Researcher: An aspartate on a target loop lies between an arginine and a lysine of our starting antibody Fv. The target is large ribosomal subunit protein uL18 from unclassified Candidatus Saccharibacteria, possibly just one domain.

The target sequence is MSVTSRLARTKQQIRGDGNRPRLSVTISNAHVYAQIIDDRVGHTLVFSSSSAAGVTGSMSEKAQWVGSDIAQKAREADVARVIFDRRSRKFHGRVAAFAQAAREHGLEF

The starting Fv is VH: EVQLVESGGGLVQPGGSLRLSCAASGLKVEYGGMRWVRQAPGKGLEWVSLIEIDGYTSYADSVKGRFIISRHNSKNILYLQMNSLRAEDTAVYFCARKDLKSGKSVWGQGTAVTVSA VL: DIQLTQSPSFLSASVGDRVTITCRASQGITTSLAWYQQKPGRAPKLLIYAASRLQSGVPSRFSGSGSGTVFTLTISSLQPEDFATYYCQQKNKFPYTFGQGTKLEIK

In silico complex, binder last:
């Protein structure tokens, strides 16, 4: 398998699967951001930001808050099944805190 | 300007069928989940069915196997096909959606279904 | 199925009163609980979602709290337009059941 084929498969894995929107998380040194994206139209459906909301605390607490927030918003609109796209390859504990909170509040990925 | 309007209710005999329509304006039915909720005369609310953004469907046990939720994206209509109707299906049927982008909770006015011999 | 039991089923109160309605779930639902107001002949109106989040356009005298199995809706100072029937709904696990309702009447 070529490097180009491997990269192409990786890009397909991070896109939504047909009708399933994509849950994307971005972690910086100071804040956590998340969005749910409808890849059919390229639009963000739901956004959550520890920065915009003024969330304080550790980065794991911010990740937990953002995971809870985006899941609650999505579930109220009957969005449950998503494709998880972690944009950051680092911060495994923070990504885990985000993912656990999102699953706890009803997202499936 | 965001609106849901139900139609197709009426009087039907037990064992009969009806198809309810929910016409949407100011929103696209395929860009979020859509749900049906019913209310029997003098009774509380009962969740009936939903179709999620990805097309996944779920039903209350009381209607499973008899009712089919669907949507027609280009017509911007949500449907509820109701088969093998029973007296206990008599209710006003509402369609509803929480619109993610606007944050608005939108309900139609309801359409009445009466199942009687 | 997750059963939701509201208490009281019927409540009589005066304008200006503080009113609290409780919803109990038969199993844990985290914060996946909504509150609706319904007047006769009308569609339900969402008041609170995710247990405590106030829906846009809803007066701040409405508030919700709770997690797990016990939830409350509070009206801090009852207004004439608040006389209605109130329902809780869980959205944790299918089917997304409603409570039986609480009818709030003027004393």

Modeller: That aspartate is D78. All structures and binding outcomes here are predicted, and none is measured. Numbering is sequential along each chain, and residues without a chain label are the target's.

Researcher: What does heavy-chain Y56->T + light-chain Y96->E do? The first tyrosine, in CDR-H2, rests against R81; the second, in CDR-L3, grazes R75 and D78.

Modeller: Predicted binding is improved, and this becomes the baseline. The pose shifts, threonine adds a hydrogen bond to R20, and glutamate forms a salt bridge with R75 despite nearby D78. Both plausibly suit these arginines, but their effects are entangled.

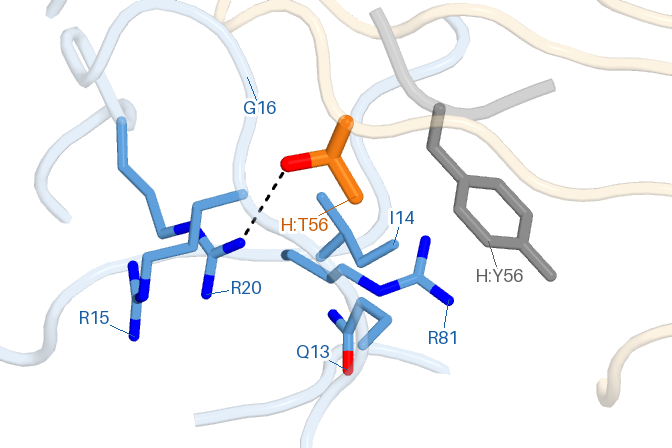
Heavy-chain Y56->T near R20 and R81, with the old side chain gray, the new one orange and target residues blue. Each close-up shows one of several predicted models, with close polar atoms joined by dashes; the text goes by what most predictions agree on, which may be fewer bonds.

Researcher: And light-chain R53->K + light-chain F94->L? The CDR-L2 arginine pairs with D69 and hydrogen-bonds to Q72; the CDR-L3 phenylalanine lies against R75, A80 and R81.

Modeller: That variant is predicted to bind far worse. Neither replacement keeps a steady contact. Preserving charge or hydrophobicity apparently isn't enough, though either edit could be responsible.

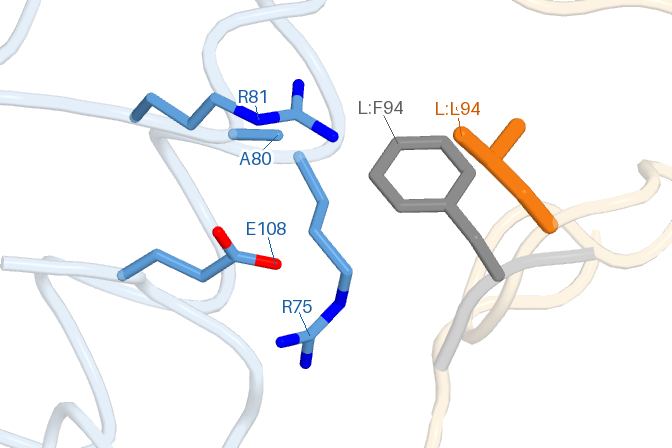
Light-chain F94->L near R75, A80 and R81.

Researcher: In CDR-L3, light-chain N92 hydrogen-bonds to the E104 backbone, and through its own backbone to R75. What about light-chain N92->L?

Modeller: It is predicted to bind better, so it carries forward. Leucine keeps the R75 bond and packs against H105. Covering that ring probably outweighs the lost polar contact.

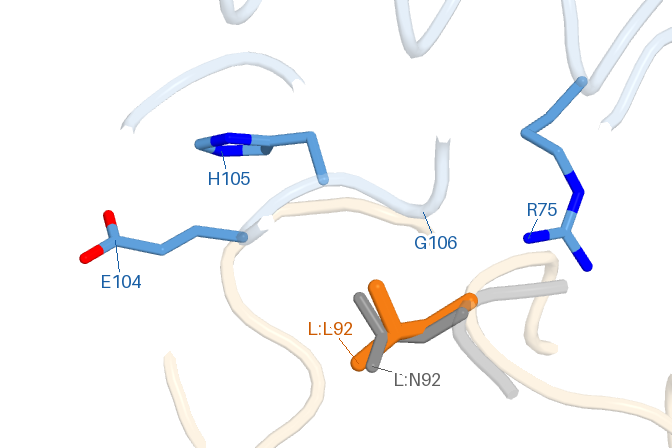
Light-chain N92->L near R75, E104 and H105.

Researcher: How does heavy-chain L50->Y fare? That CDR-H2 leucine touches D78.

Modeller: Predicted binding is sharply reduced. Tyrosine gains a hydrogen bond to the D78 backbone, but heavy-chain T56 loses its bond to R20. The bulkier ring may displace its neighbours.

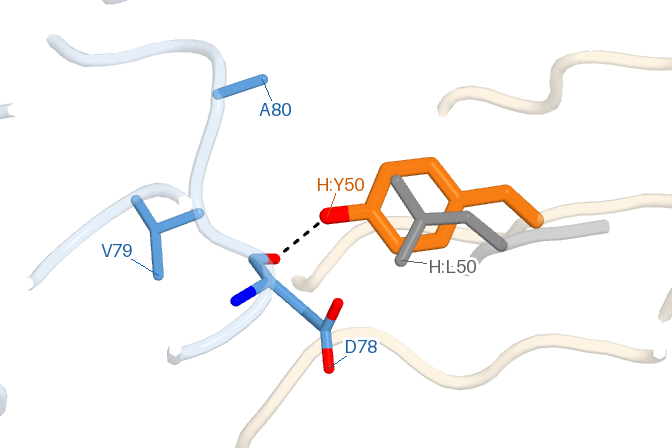
Heavy-chain L50->Y beside D78, V79 and A80.

Researcher: Heavy-chain E52, also in CDR-H2, pairs with R81 and hydrogen-bonds to the A80 and R81 backbone. What happens with heavy-chain E52->W?

Modeller: It is predicted to bind much worse. Tryptophan spreads from D78 to R81 without those bonds. This stretch likely needs a carboxylate's charge and hydrogen-bond acceptors more than extra surface.

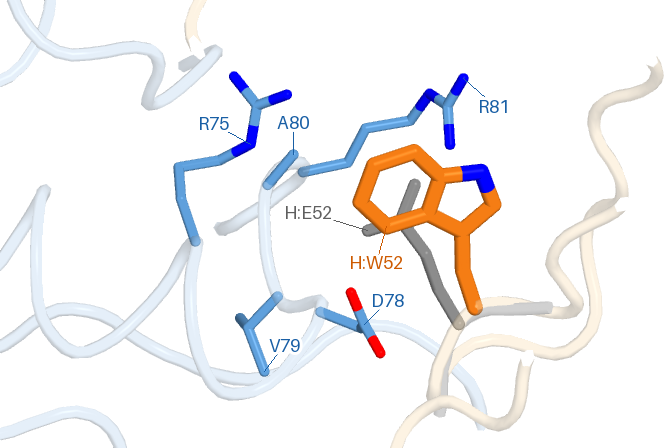
Heavy-chain E52->W along D78, V79, A80 and R81.

Researcher: Light-chain F94 rests on A80 in this baseline. What about light-chain F94->V alone?

Modeller: Predicted binding is greatly reduced. Valine touches Q13 instead, and heavy-chain E52 loses contacts with A80 and R81. Given the earlier leucine variant too, the larger ring may help seat this loop.

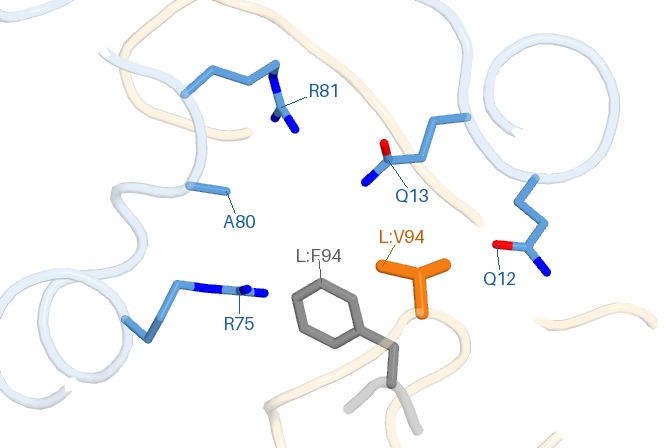
Light-chain F94->V with Q13, A80 and R81.

Researcher: Take heavy-chain L100->F + light-chain K91->W. The CDR-H3 leucine contacts L45 and A77; the CDR-L3 lysine touches E76 and pairs with D78.

Modeller: Together they are predicted to bind far worse. Phenylalanine moves to E76, and tryptophan lies against R75 and E76. Losing the hydrophobic contact, the salt bridge or both could explain it.

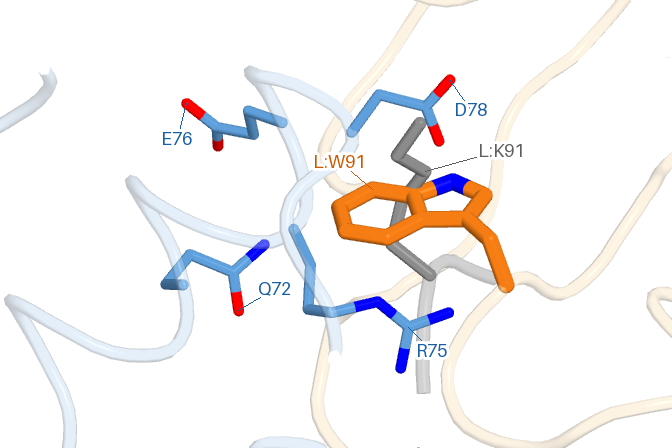
Light-chain K91->W near R75, E76 and D78.

Researcher: What if light-chain E96->Y restores the tyrosine? The glutamate currently pairs with R75, close to D78.

Modeller: Predicted binding is reduced. Tyrosine packs against R75 and hydrogen-bonds to it, but carries no charge. That suggests the glutamate contributed to the first improvement.

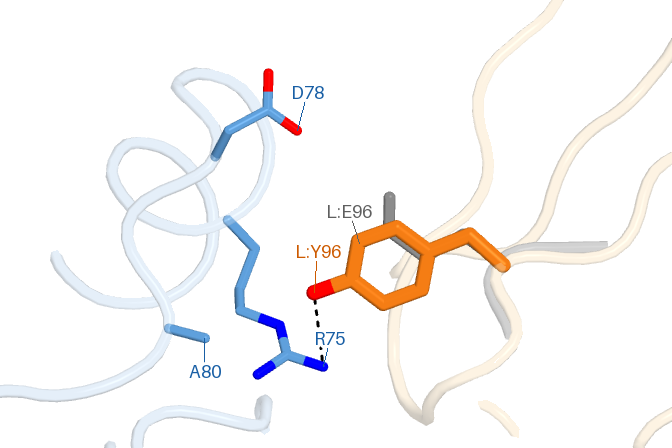
Light-chain E96->Y near R75 and D78.

Researcher: In CDR-L1, light-chain S32 only brushes Q72 and H105. What does light-chain S32->N do?

Modeller: This variant is predicted to bind better and becomes the baseline. Asparagine rests against H105 and hydrogen-bonds to its backbone, probably spanning a gap that serine leaves open.

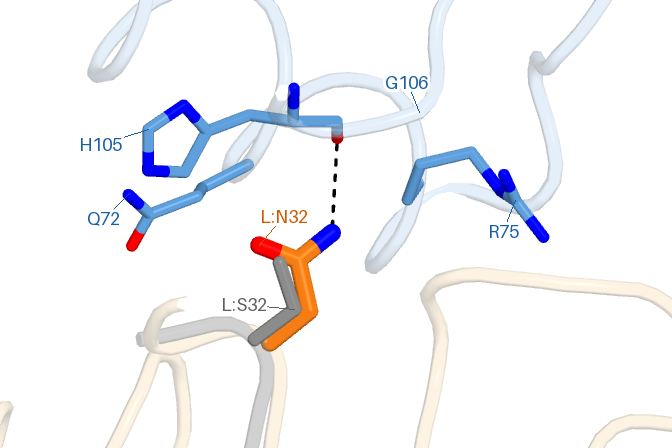
Light-chain S32->N near Q72 and H105.

Researcher: And heavy-chain I53->V + light-chain N32->S? The CDR-H2 isoleucine sits against P21 and L45, and the asparagine holds H105.

Modeller: Predicted binding is essentially unchanged, and the baseline stays. Both shorter side chains make only glancing contacts, while heavy-chain Y31 picks up H43. The contacts don't readily explain why giving up asparagine costs nothing here.

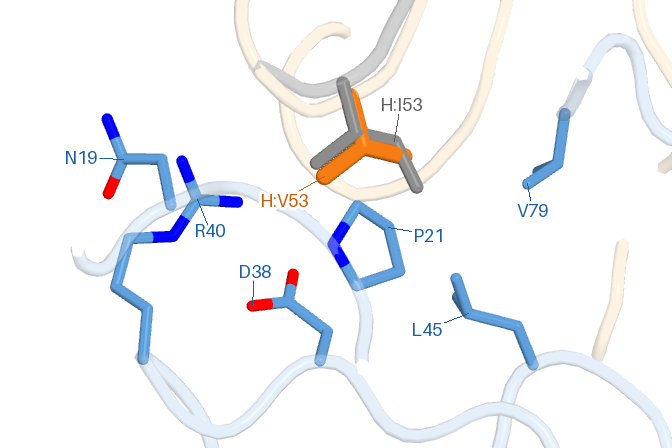
Heavy-chain I53->V near P21 and L45.

Researcher: Light-chain A50 in CDR-L2 touches Q72. How about light-chain A50->L?

Modeller: It is predicted to bind much worse. Leucine still touches Q72, but light-chain N32 loses H105 and light-chain R53 loses its D69 salt bridge. There seems to be little room against this helix.

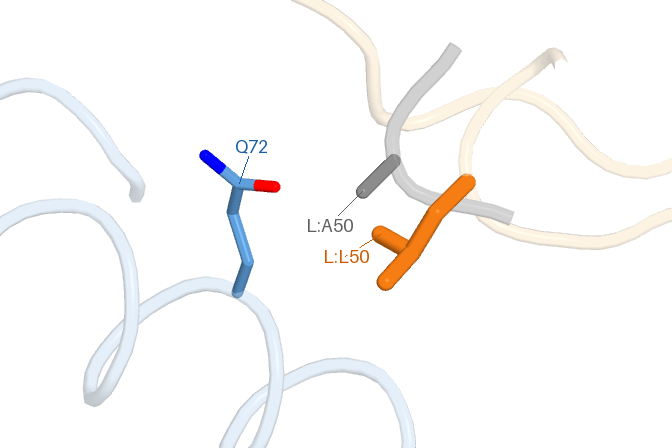
Light-chain A50->L beside Q72.

Researcher: What about heavy-chain D54->W? That CDR-H2 aspartate touches N19 and forms a salt bridge with R20.

Modeller: Predicted binding is strongly reduced. Tryptophan covers G18 through P21, plus D38 and R40, yet the salt bridge disappears, as does the bond from heavy-chain T56 to R20. Broad contact apparently cannot replace those polar partners.

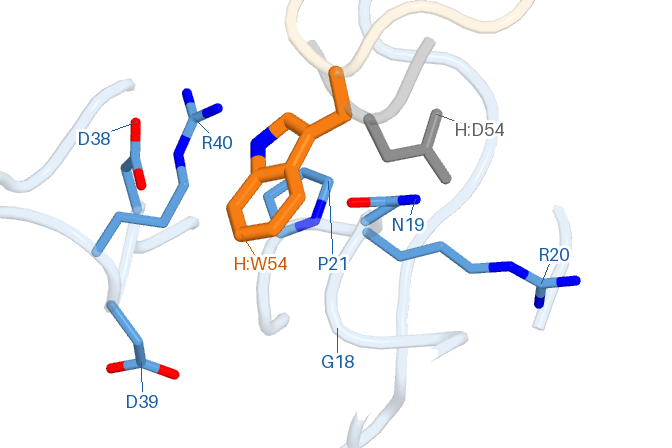
Heavy-chain D54->W near N19, R20, P21, D38 and R40.

Researcher: Light-chain Y49, a framework residue, leans on E76. What follows from light-chain Y49->H?

Modeller: The variant is predicted to bind far worse. Histidine still meets E76, but heavy-chain L100 loses L45 and light-chain N32 loses H105. Tyrosine may brace the surrounding loops, though the local contact explains little.

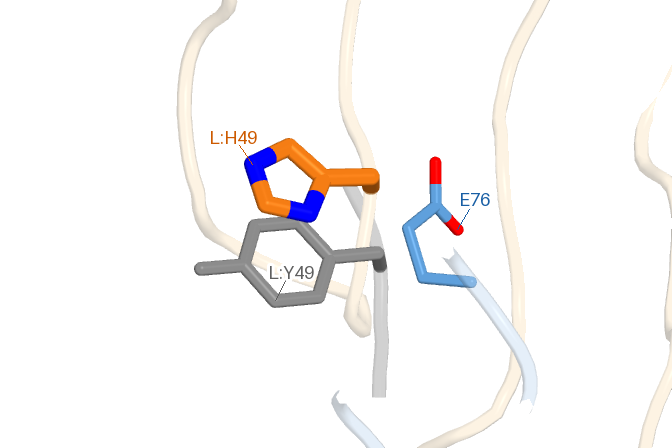
Light-chain Y49->H beside E76.

Researcher: Consider heavy-chain T56->D + light-chain N32->V. The threonine hydrogen-bonds to R20 and touches R81; the asparagine bonds to the H105 backbone.

Modeller: Predicted binding is reduced. Aspartate pairs with both arginines, while valine contacts R75 and H105 without the hydrogen bond. That loss might outweigh the new salt bridges, but neither edit is isolated.

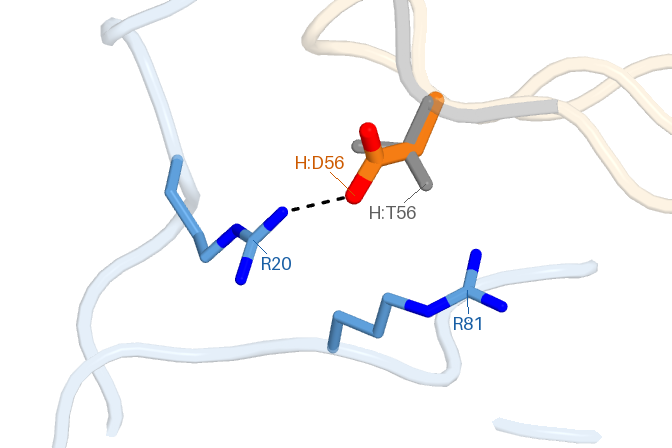
Heavy-chain T56->D with R20 and R81.

Researcher: And light-chain E96->W, replacing the glutamate paired with R75?

Modeller: It is predicted to bind far worse. Tryptophan only packs against R75. Both aromatics trail glutamate, which suggests that charge pairing matters here, even with D78 close by.

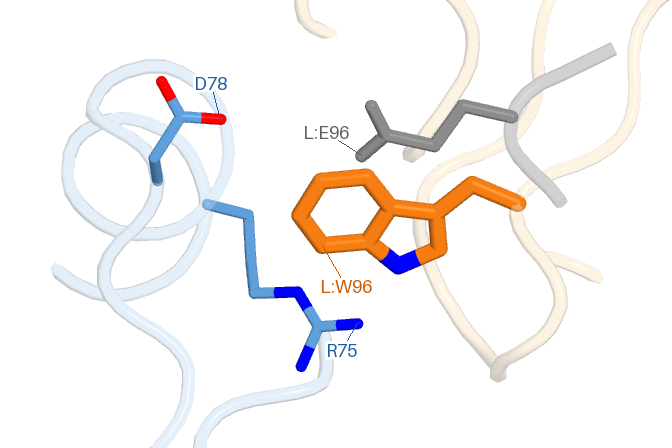
Light-chain E96->W near R75 and D78.

Researcher: Light-chain L92 rests on H105 and bonds through its backbone to R75. What does reverting it with light-chain L92->N do?

Modeller: Predicted binding is greatly reduced. Asparagine just skims E104, H105 and G106, and the R75 bond is gone. Leucine's packing probably helps hold the backbone in position.

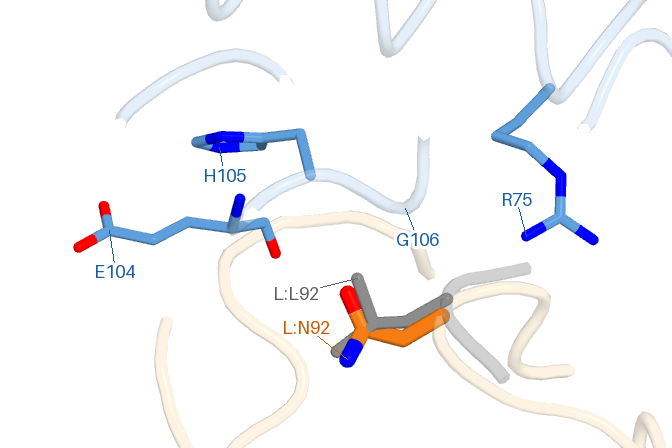
Light-chain L92->N with R75, E104, H105 and G106.

Researcher: What about heavy-chain R35->M + light-chain T30->S? The CDR-H1 arginine pairs with D78, and the CDR-L1 threonine touches H105.

Modeller: The pair is predicted to bind far worse, and no reliable placement on the target emerges, so new contacts cannot be read. Removing a positive partner of D78 is a plausible cause, but the serine may contribute.

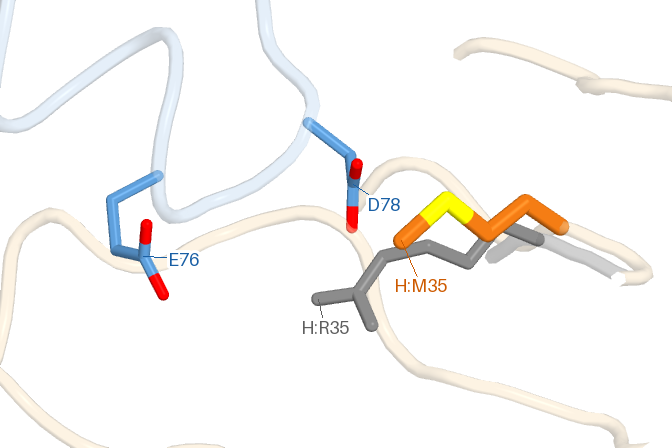
Heavy-chain R35->M near E76 and D78, with the variant laid onto the baseline's pose.

Researcher: Which design comes out best overall?

Modeller: The baseline carrying heavy-chain Y56->T + light-chain Y96->E + light-chain N92->L + light-chain S32->N. It is predicted to bind far better than the start, with a confidently modelled interface.

Its sequence is VH: EVQLVESGGGLVQPGGSLRLSCAASGLKVEYGGMRWVRQAPGKGLEWVSLIEIDGTTSYADSVKGRFIISRHNSKNILYLQMNSLRAEDTAVYFCARKDLKSGKSVWGQGTAVTVSA VL: DIQLTQSPSFLSASVGDRVTITCRASQGITTNLAWYQQKPGRAPKLLIYAASRLQSGVPSRFSGSGSGTVFTLTISSLQPEDFATYYCQQKLKFPETFGQGTKLEIK

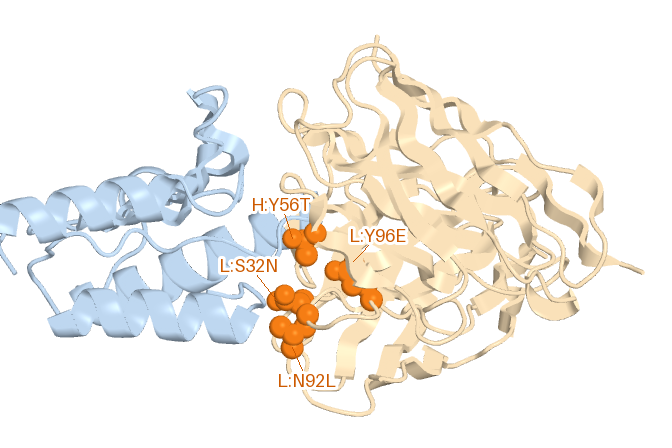
The whole final complex, with the target pale blue, the binder pale orange and side chains that differ from the start as orange spheres.

Researcher: So what does this target want from a binder?

Modeller: The predictions favor matched charges: light-chain E96 for R75, heavy-chain E52 for R81 and heavy-chain D54 for R20. They also favor keeping heavy-chain R35 and light-chain K91 at D78, light-chain R53 at D69 and heavy-chain L100 on L45 and A77, though those four change only in paired edits.

At H105, they favor hydrophobic packing from light-chain L92 and, less firmly, a hydrogen bond from light-chain N32. The aromatic rings of light-chain F94 and light-chain Y49 are worth retaining. The edits to avoid are those that swap acidic residues for aromatics or enlarge light-chain A50 or heavy-chain L50, since the added surface comes with weaker predicted binding.